# Fitting a minibinder to a Hint domain protein

A phenylalanine sits at the end of a helix, with lysine and arginine nearby, on the surface of a Hedgehog/Intein (Hint) domain-containing protein from Rhodobacterales. This surface was the target of a 71-residue minibinder. Every structure and binding outcome here came from computation, and none was measured.

Target sequence: MKPNTVGRAIGRIPKLRPNSMPARKAGLISGTILLTQEGEIPVEFLSPGDRIITRDAGMVRLKTIQHRRLITRAISFAAGSLGHLRPDQDLVLPAAQMVLLRDWRAKAMFGNDRAMVRADALVDAEFVCDLGPQKMLLHQLGFDAPHVVYAGGLEISCMSDDALELRPAA

Starting binder: QNEYLFLYDSEGNIKNMLPFPGPITQEAVDHFKENADAYAAMYAKQTALDAEDDELNEEFADEFGDDEEEQ

Computed backbone of the complex, before any changes:
């Protein structure tokens, strides 16, 4: 059995990305409700300049909205599947969408009070399901810095690209 | 702001990397070490599935020019 070594780093990591897909494969489908200054708004009705409520920085001005069509695994979340993070109704996210966990799952699965994880890491036998590859139209919200927004009652990362650079994949 | 845990193999290759929004506890470090094989397997599975999606996107890239109903 080969040895495993654990490293720890704080702050910005050199240009190595997690071996997850680029953030361009993250985003929100039409009908997903975002929490904004003006209340709960479906993502397809947002415009640049709208103020989005973020967990990390209060209200932040939306800079851009990109629309991407791509094939990616669709992960369905039954309402309540993530405890008090919910979602508050059934929700679908692309596999690479990063979700903030702050409930018992973060401690149980990752040994920490908080964890940022891919949607596909939350797949279980019954309530969070991988629906397989699907053609999706994603609304990708762009800010001048990474932020966590409230989408369908989940806390999700809305930055399309991390500062980390992905090395060649398989 | 973010802290990261890395899992390396004996050749120094990264076999997993977990970002945490905020401080990492010693319990998280111990948990990651105790479950290293499971984390490496999850990372490998995610990577393989993402590569399959990439192949589909490349195969169908020319078909993504027009507005298209999903059904």
């Amino acid at each position: 059995m080969k040895p495993n070594t654990v490293g720890r780093a704080i702050g910005r990591i050199p240009k190595l990305r997690p071996n997850s897909m680029p953030a361009r494969k993250a985003g929100l489908i039409s009908g997903t409700i975002l929490l904004t200054q003006e209340g709960e708004i479906p993502v397809e009705f947002l415009s640049p300049g709208d103020r989005i409520i973020t967990r990390d920085a209060g209200m932040v001005r939306l800079k851009t909205i990109q629309h991407r069509r791509l094939i990616t695994r669709a992960i369905s979340f039954a309402a309540g599947s993530l405890g008090h993070l919910r979602p508050d109704q059934d929700l679908v996210l692309p596999a690479a969408q990063m979700v903030l966990l702050r409930d018992w799952r973060a401690k149980a699965m990752f040994g920490n009070d908080r964890a940022m994880v891919r949607a596909d890491a939350l797949v279980d036998a019954e309530f969070v399901c991988d629906l397989g590859p699907q053609k999706m139209l994603l609304h990708q919200l762009g800010f001048d810095a990474p932020h966590v927004v409230y989408a369908g009652g989940l806390e999700i990362s809305c930055m399309s690209d991390d500062a980390l650079e992905l090395r060649p994949a398989a | 702001q973010n802290e990261y845990l890395f899992l390396y193999d004996s050749e120094g290759n990264i076999k997993n990397m977990l970002p945490f929004p905020g401080p990492i506890t010693q319990e998280a470090v111990d948990h990651f070490k105790e479950n290293a094989d499971a984390y490496a397997a999850m990372y490998a599975k995610q990577t393989a599935l993402d590569a399959e999606d990439d192949e589909l996107n490349e195969e169908f890239a020319d078909e993504f020019g027009d507005d298209e109903e999903e059904q």

The binder had two strands, a connecting loop and a long helix. A script chose the mutations, and each variant was compared with its parent, the best design up to that point.

## Variant 1: p.Met17Lys, p.Pro21Asp, p.Glu27Lys, p.Phe64Arg

Binder Met17 had packed against target Ile13 and Pro18, Pro21 against target Leu100 and Arg114 through Met116, and Phe64 against target Arg69 through Ile71 and Lys135. Binder Glu27 had formed a salt bridge with target Lys107.

With these charges engineered in, the binder was predicted to be a looser partner and was set aside. Packing thinned at all three nonpolar positions, and binder Lys27 faced the like charge of target Lys107. Either effect could have contributed.

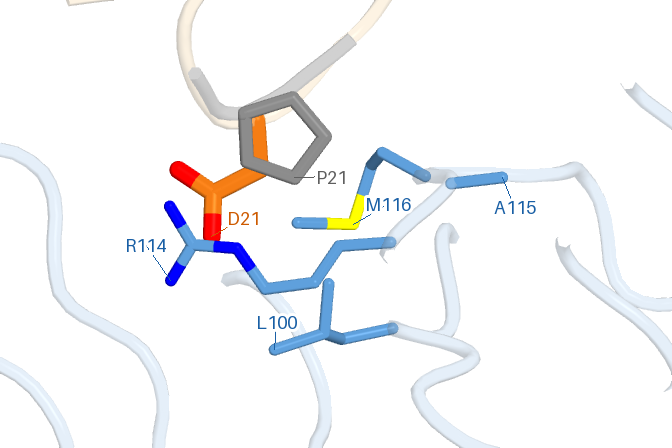
The p.Pro21Asp site with target Leu100, Arg114, Ala115 and Met116; close-ups show the old side chain gray, the new one orange and target residues blue. In every panel, a dashed line is a polar contact in that particular model; only those that persist from model to model count as bonds in the text.

## Variant 2: p.Phe6Trp, p.Asp9Trp, p.Gln46Leu, p.Asn57Leu

Binder Phe6 had paired with target Gly7, while Asp9 only grazed the target. On the binder's helix, Gln46 had hydrogen-bonded to target Asp120, and Asn57 to the backbone of target Ile71.

Here the prediction was far worse binding, and the parent stood. No reliable pose emerged. Leucine cannot make those side-chain hydrogen bonds, and tryptophan may have crowded the strand, but the cause remained uncertain.

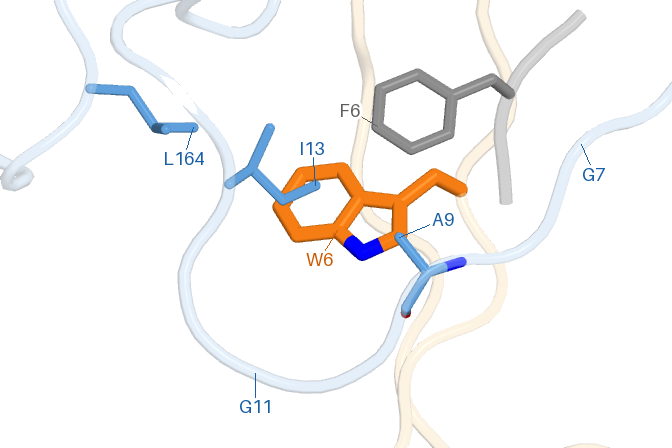
The p.Phe6Trp site, laid onto the parent's pose, with target Gly7, Ala9 and Ile13.

## Variant 3: p.Gln1Phe, p.Lys33Asp

Binder Gln1 had brushed target Gly11, and helical Lys33 had packed against target Val6.

Predicted binding deteriorated, and neither mutation was kept. Binder Asp33 found no stable contact, Phe1 grazed target Asp56, and the pose shifted, breaking backbone hydrogen bonds to target Gly7, Ala9 and Gly11. Disrupted strand pairing was the likely cost.

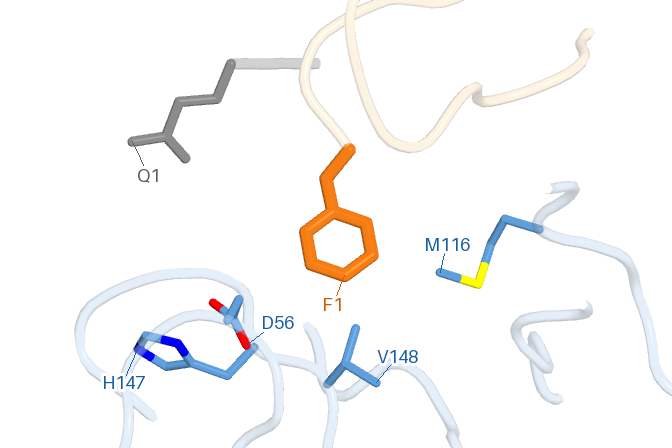
The p.Gln1Phe site, with the parent laid onto the new pose, near target Asp56, Met116, His147 and Val148.

## Variant 4: p.Pro21Phe, p.Asp53Glu

Binder Pro21 had nestled by target Leu100 and Met116. Helical Asp53 had contacted target Thr72 and formed a salt bridge with target Arg73.

According to the structural model, binding was about the same, so the parent remained. Binder Glu53 reached target Lys25 as well, while Phe21 exchanged target Arg114 and Ala115 for Arg55, Asp56 and Val148. Gains and losses may have cancelled.

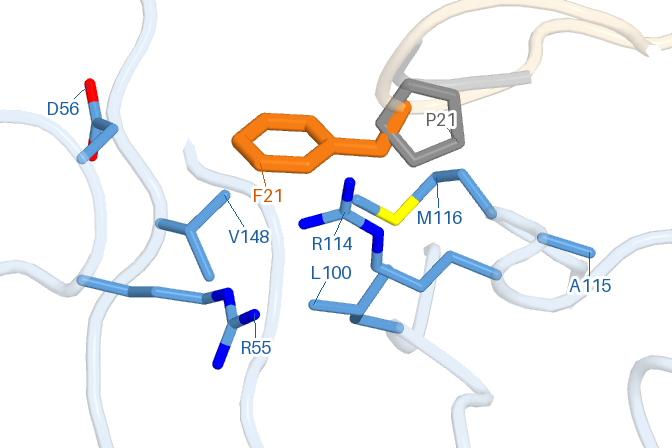
The p.Pro21Phe site with target Arg55, Asp56, Leu100, Met116 and Val148.

## Variant 5: p.Pro19Ile, p.Glu70Ala

Pro19, in the binder's second strand, had packed against target Met98 and shared a backbone hydrogen bond with target Met116. Binder Glu70 had no lasting contact.

With this pair, binding was expected to be better, and the variant became the parent. Binder Ile19 kept the hydrogen bond and packed against target Met21 and Met116, while Ala70 stayed free. Isoleucine suits strands and methionine neighbors, making it the likelier contributor, though it was not tested alone.

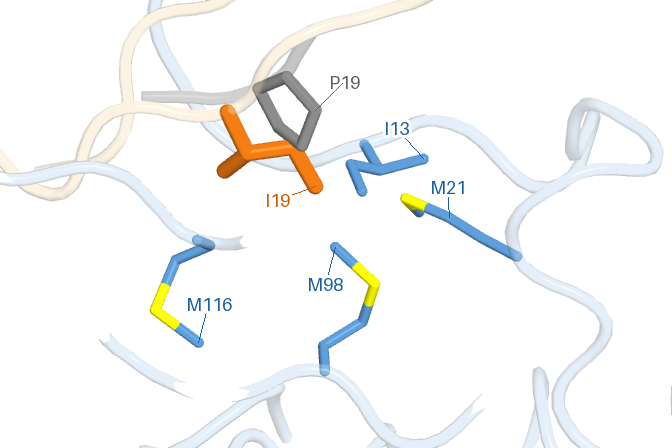
The p.Pro19Ile site with target Ile13, Met21, Met98 and Met116.

## Variant 6: p.Leu5Phe, p.Asp54Gln

Binder Leu5 had rested on target Arg8, and Asp54 had formed a salt bridge with target Lys25.

The modelled target found this binder a looser partner, and the parent was retained. Binder Phe5 added contact with target Val6, but neutral Gln54 scarcely reached target Lys25. The lost charge pair, or extra bulk in the strand, probably outweighed the addition.

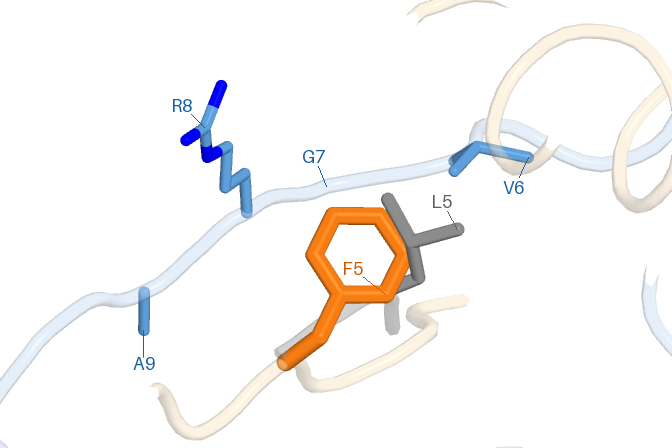
The p.Leu5Phe site with target Val6, Gly7, Arg8 and Ala9.

## Variant 7: p.Asp9Glu, p.Asp53Asn, p.Asp54Leu, p.Leu56Glu

Binder Asp9 had skimmed target Asn4. Binder Asp53 and Asp54 had paired with target Arg73 and Lys25 respectively, and Leu56 had packed against target Ile71 and Pro133.

The computed verdict was far worse binding, so the variant was dropped. It gave no trustworthy pose. Removing acids from a basic patch while placing one on a nonpolar patch plausibly mismatched the helix.

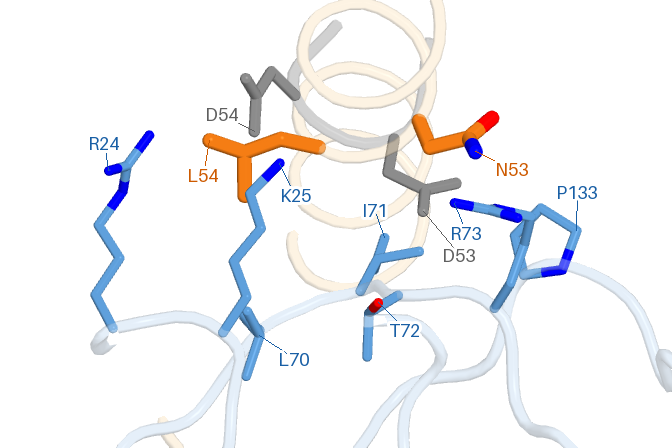
The p.Asp53Asn and p.Asp54Leu sites, laid onto the parent's pose, with target Arg24, Lys25, Thr72 and Arg73.

## Variant 8: p.Asp53Glu, p.Phe64Leu

Binder Asp53 had engaged target Thr72 and Arg73, and Phe64 had covered target Arg69 through Ile71 and Lys135.

Predicted binding improved, and both mutations were carried forward. Binder Glu53 bridged target Lys25 and Arg73 and hydrogen-bonded to target Thr72, while Asp54 gained target Arg24. Binder Leu64 retained target Ile71 and Lys135. Glutamate's reach probably helped, although variant 4 had the same mutation without a net gain, so leucine may also have mattered.

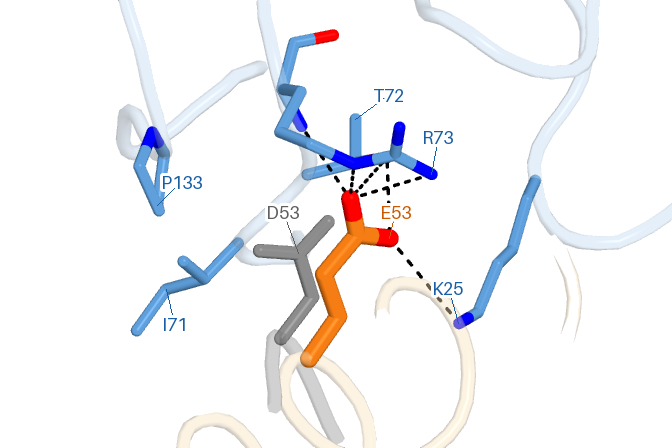
The p.Asp53Glu site with target Lys25, Thr72 and Arg73.

## Variant 9: p.Leu5Met, p.Met17Ile, p.Glu53Asn, p.Glu63Gln

Binder Leu5 had touched target Arg8, and Met17 target Leu16 and Met21. Binder Glu53 had made salt bridges with target Lys25 and Arg73, and Glu63 with target Lys135.

According to the model, these mutations greatly decreased binding, and none was kept. Binder Met5 moved to target Val6, and Ile17 to target Leu166. Both amides lost the salt bridges, suggesting, as in variant 7, that this basic surface needed negative charge.

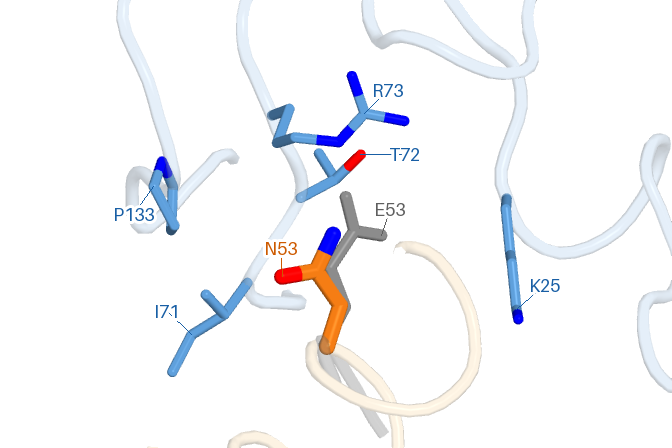
The p.Glu53Asn site with target Lys25, Thr72 and Arg73.

## Variant 10: p.Phe6Leu, p.Tyr39Lys

Binder Phe6 had paired with target Gly7 and packed against target Leu16. Helical Tyr39 had lain on target Phe110 and hydrogen-bonded to the backbone of target Met109.

Binding was expected to be poorer, leaving the parent in place. Binder Leu6 kept its backbone bond but lost the packing, whereas Lys39 kept both contacts. Aromatic rings may have filled these sites better.

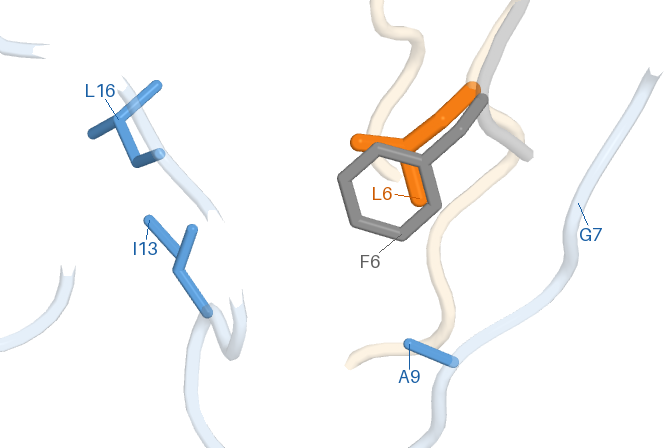
The p.Phe6Leu site with target Gly7, Ala9, Ile13 and Leu16.

## Variant 11: p.Pro21Asn, p.Asp50Glu

Binder Pro21 had packed against target Leu100, Arg114 and Ala115. Binder Asp50 had formed salt bridges with target Arg73 and Arg118.

The variant was predicted to be a looser partner and was discarded. Binder Asn21 gained a backbone hydrogen bond to target Arg114 but packed only on Leu100, and Glu50 lost target Arg73. The longer acid apparently fitted less well here, and the polar loop residue may have added to the cost.

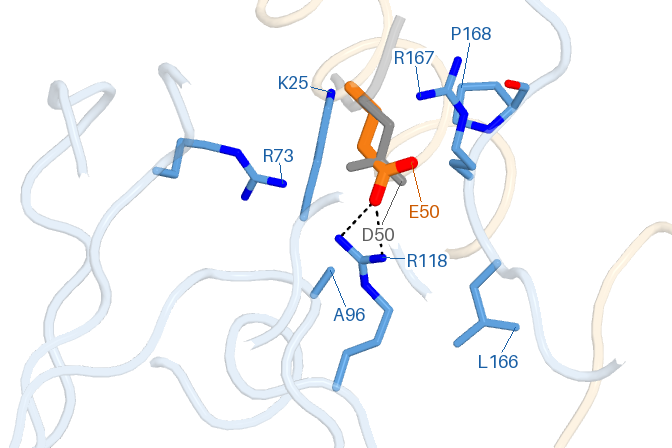
The p.Asp50Glu site with target Lys25, Arg73 and Arg118.

## Variant 12: p.Ile24Val, p.Thr25Ser, p.Tyr39Phe, p.Glu68Leu

In the binder's loop, Ile24 had touched target Arg8, and Thr25 had hydrogen-bonded to target Gly111 and Asn112. Binder Tyr39 had contacted target Met109 and Phe110, while Glu68 grazed target His67.

This time the prediction was better binding, and the variant became the parent. Binder Val24 made only glancing contact, Ser25 preserved the hydrogen bonds, and Leu68 packed against target Arg69. Binder Phe39 lost its hydrogen bond but stayed on target Phe110, joined by binder Phe20. Added nonpolar packing may explain the gain, but no mutation was isolated.

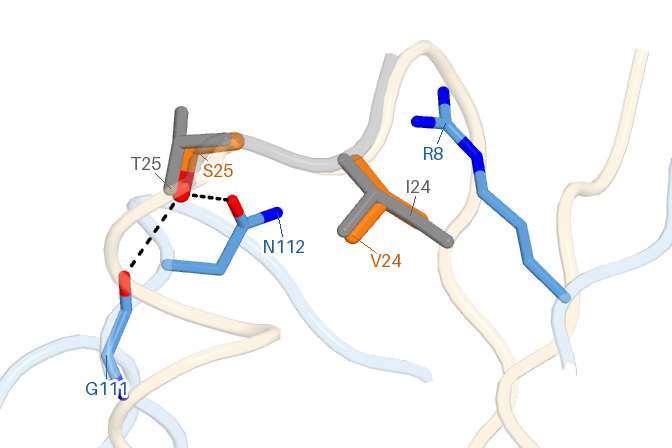
The p.Thr25Ser and p.Ile24Val sites with target Arg8, Gly111 and Asn112.

## Variant 13: p.Ile14Leu, p.Ile19Pro, p.Val24Ile, p.Ser25Thr

Binder Ile14 had no stable contact, and Ile19 had packed against target Met21 and Met116. Binder Val24 had brushed target Arg8, while Ser25 bonded to target Gly111 and Asn112.

Computed binding deteriorated, so the parent stayed. Binder Leu14 and Ile24 made only faint contacts, Pro19 traded target Met21 for Met98, and Thr25 lost the bond to target Gly111. The result echoed variant 5 in suggesting a preference for isoleucine at position 19.

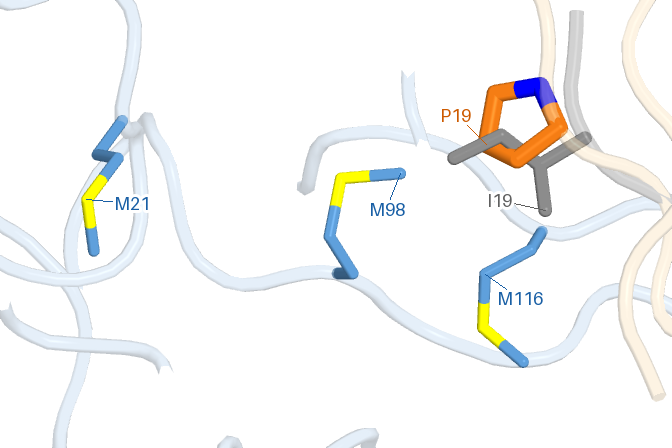
The p.Ile19Pro site with target Met21, Met98 and Met116.

## Variant 14: p.Phe6Tyr, p.Ile14Leu

Binder Phe6 had shared a backbone hydrogen bond with target Gly7, and Ile14 had made no lasting contact.

In the structural model, binding was essentially unaffected, and the parent was kept. Binder Tyr6 retained the bond and packed against target Gly7, Ala9 and Pro14, while Leu14 reached target Pro18. A similar ring seemed tolerated, but the added contacts brought no evident benefit.

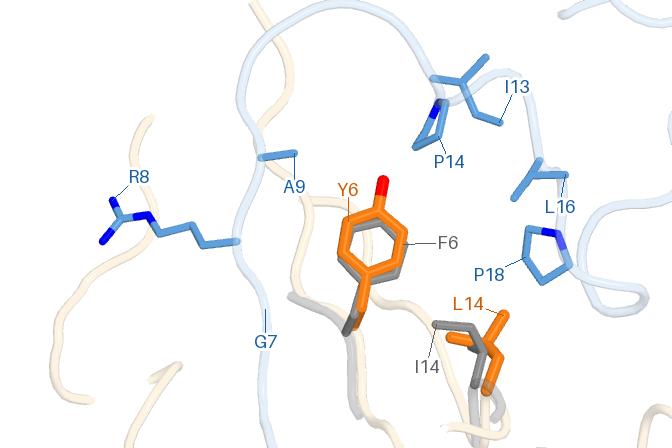
The p.Phe6Tyr and p.Ile14Leu sites with target Gly7, Ala9, Pro14 and Pro18.

## Variant 15: p.Leu7Val, p.Glu27Leu

Binder Leu7 had packed against target Asn4. Binder Glu27 had paired with target Lys107 and leaned on target Gly111.

Binding was expected to be far poorer, and the variant was abandoned. Binder Val7 still touched target Asn4, but Leu27 could form no salt bridge, and Ser25 lost its bond to target Gly111. Together with variant 1, this pointed to a need for an acid at position 27.

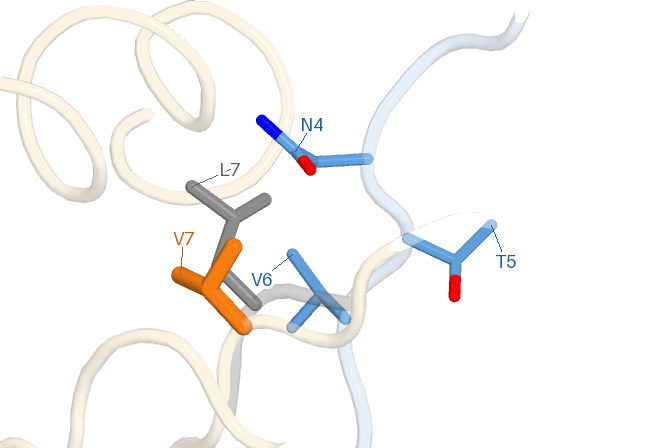
The p.Leu7Val site with target Asn4, Thr5 and Val6.

## Variant 16: p.Glu3Ser, p.Leu7Pro, p.Tyr8Phe, p.Ile19Gln

Binder Glu3 had formed a salt bridge with target Arg8, Leu7 had touched target Asn4, and Tyr8 had paired with target Thr5. Binder Ile19 had lain against target Met21 and Met116.

The modelled binder was a far looser partner and was not retained. The pose shifted, binder Ser3, Pro7 and Phe8 lost those contacts, and Gln19 kept only its backbone bond. Proline, which lacks an amide hydrogen, may have distorted the first strand.

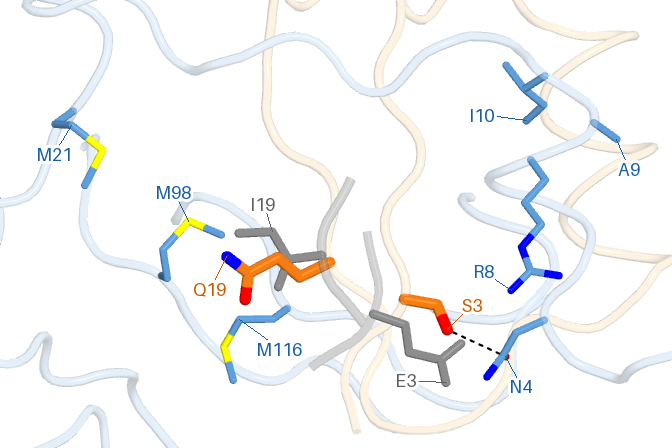
The p.Ile19Gln and p.Glu3Ser sites with target Arg8, Ile10, Met21 and Met116.

## Variant 17: p.Leu5Trp, p.His31Gln

Binder Leu5 had rested on target Arg8. Helical His31 had packed along target Met109 through Gly111 and hydrogen-bonded to the Met109 backbone.

The prediction was far worse binding, and the parent stood. Binder Trp5 added target Val6, while Gln31 gained a hydrogen bond to target Gly111 but packed only on Phe110. Losing the histidine ring or crowding the strand may have hurt, though the contacts did not fully explain so large a drop.

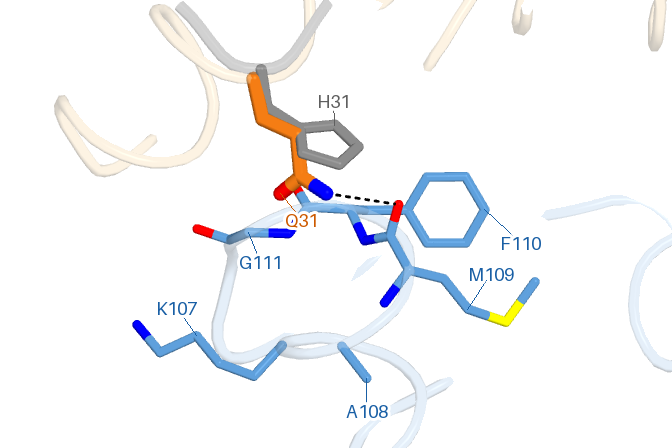
The p.His31Gln site with target Met109, Phe110 and Gly111.

## The final design

Variant 12 was the best overall, with a confidently modelled interface and far better predicted binding than the start. It carried p.Pro19Ile, p.Ile24Val, p.Thr25Ser, p.Tyr39Phe, p.Asp53Glu, p.Phe64Leu, p.Glu68Leu and p.Glu70Ala.

Final binder: QNEYLFLYDSEGNIKNMLIFPGPVSQEAVDHFKENADAFAAMYAKQTALDAEEDELNEEFADELGDDLEAQ

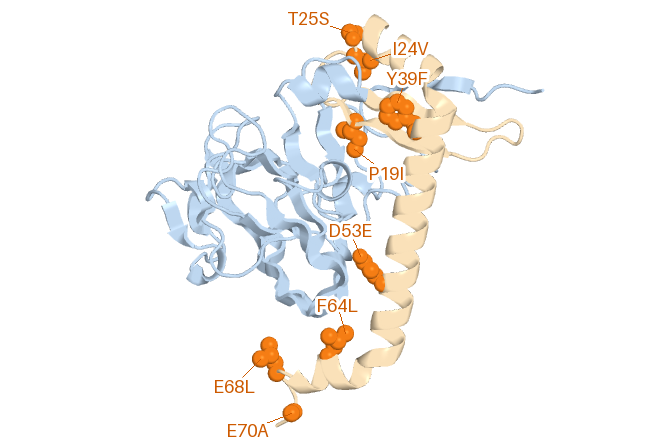
The final complex, with the target pale blue, the binder pale orange and side chains that differ from the start as orange spheres.

## What this target wanted

Because mutations came in groups, these preferences were inferences. The predictions favored an intact first strand paired with target Thr5 through Gly11, with leucine at binder positions 5 and 7 and phenylalanine or tyrosine at 6. They favored isoleucine at binder position 19 against the target's methionines, and a nonpolar residue at 21 beside target Leu100. Around target Phe110, the best model placed binder Leu18, Phe20, His31 and Phe39, with Ser25 bonding to the adjacent loop.

The target's basic residues favored acids of suitable reach: binder Glu27 for target Lys107, Asp50 for Arg73 and Arg118, Glu53 for Lys25 and Arg73, and Asp54 for Arg24 and Lys25. Farther along, binder Leu56, Phe60 and Leu64 covered target Ile71.

The predictions disfavored neutralizing or reversing those acids, putting polar side chains on the nonpolar patches, and introducing tryptophan or proline into the first strand.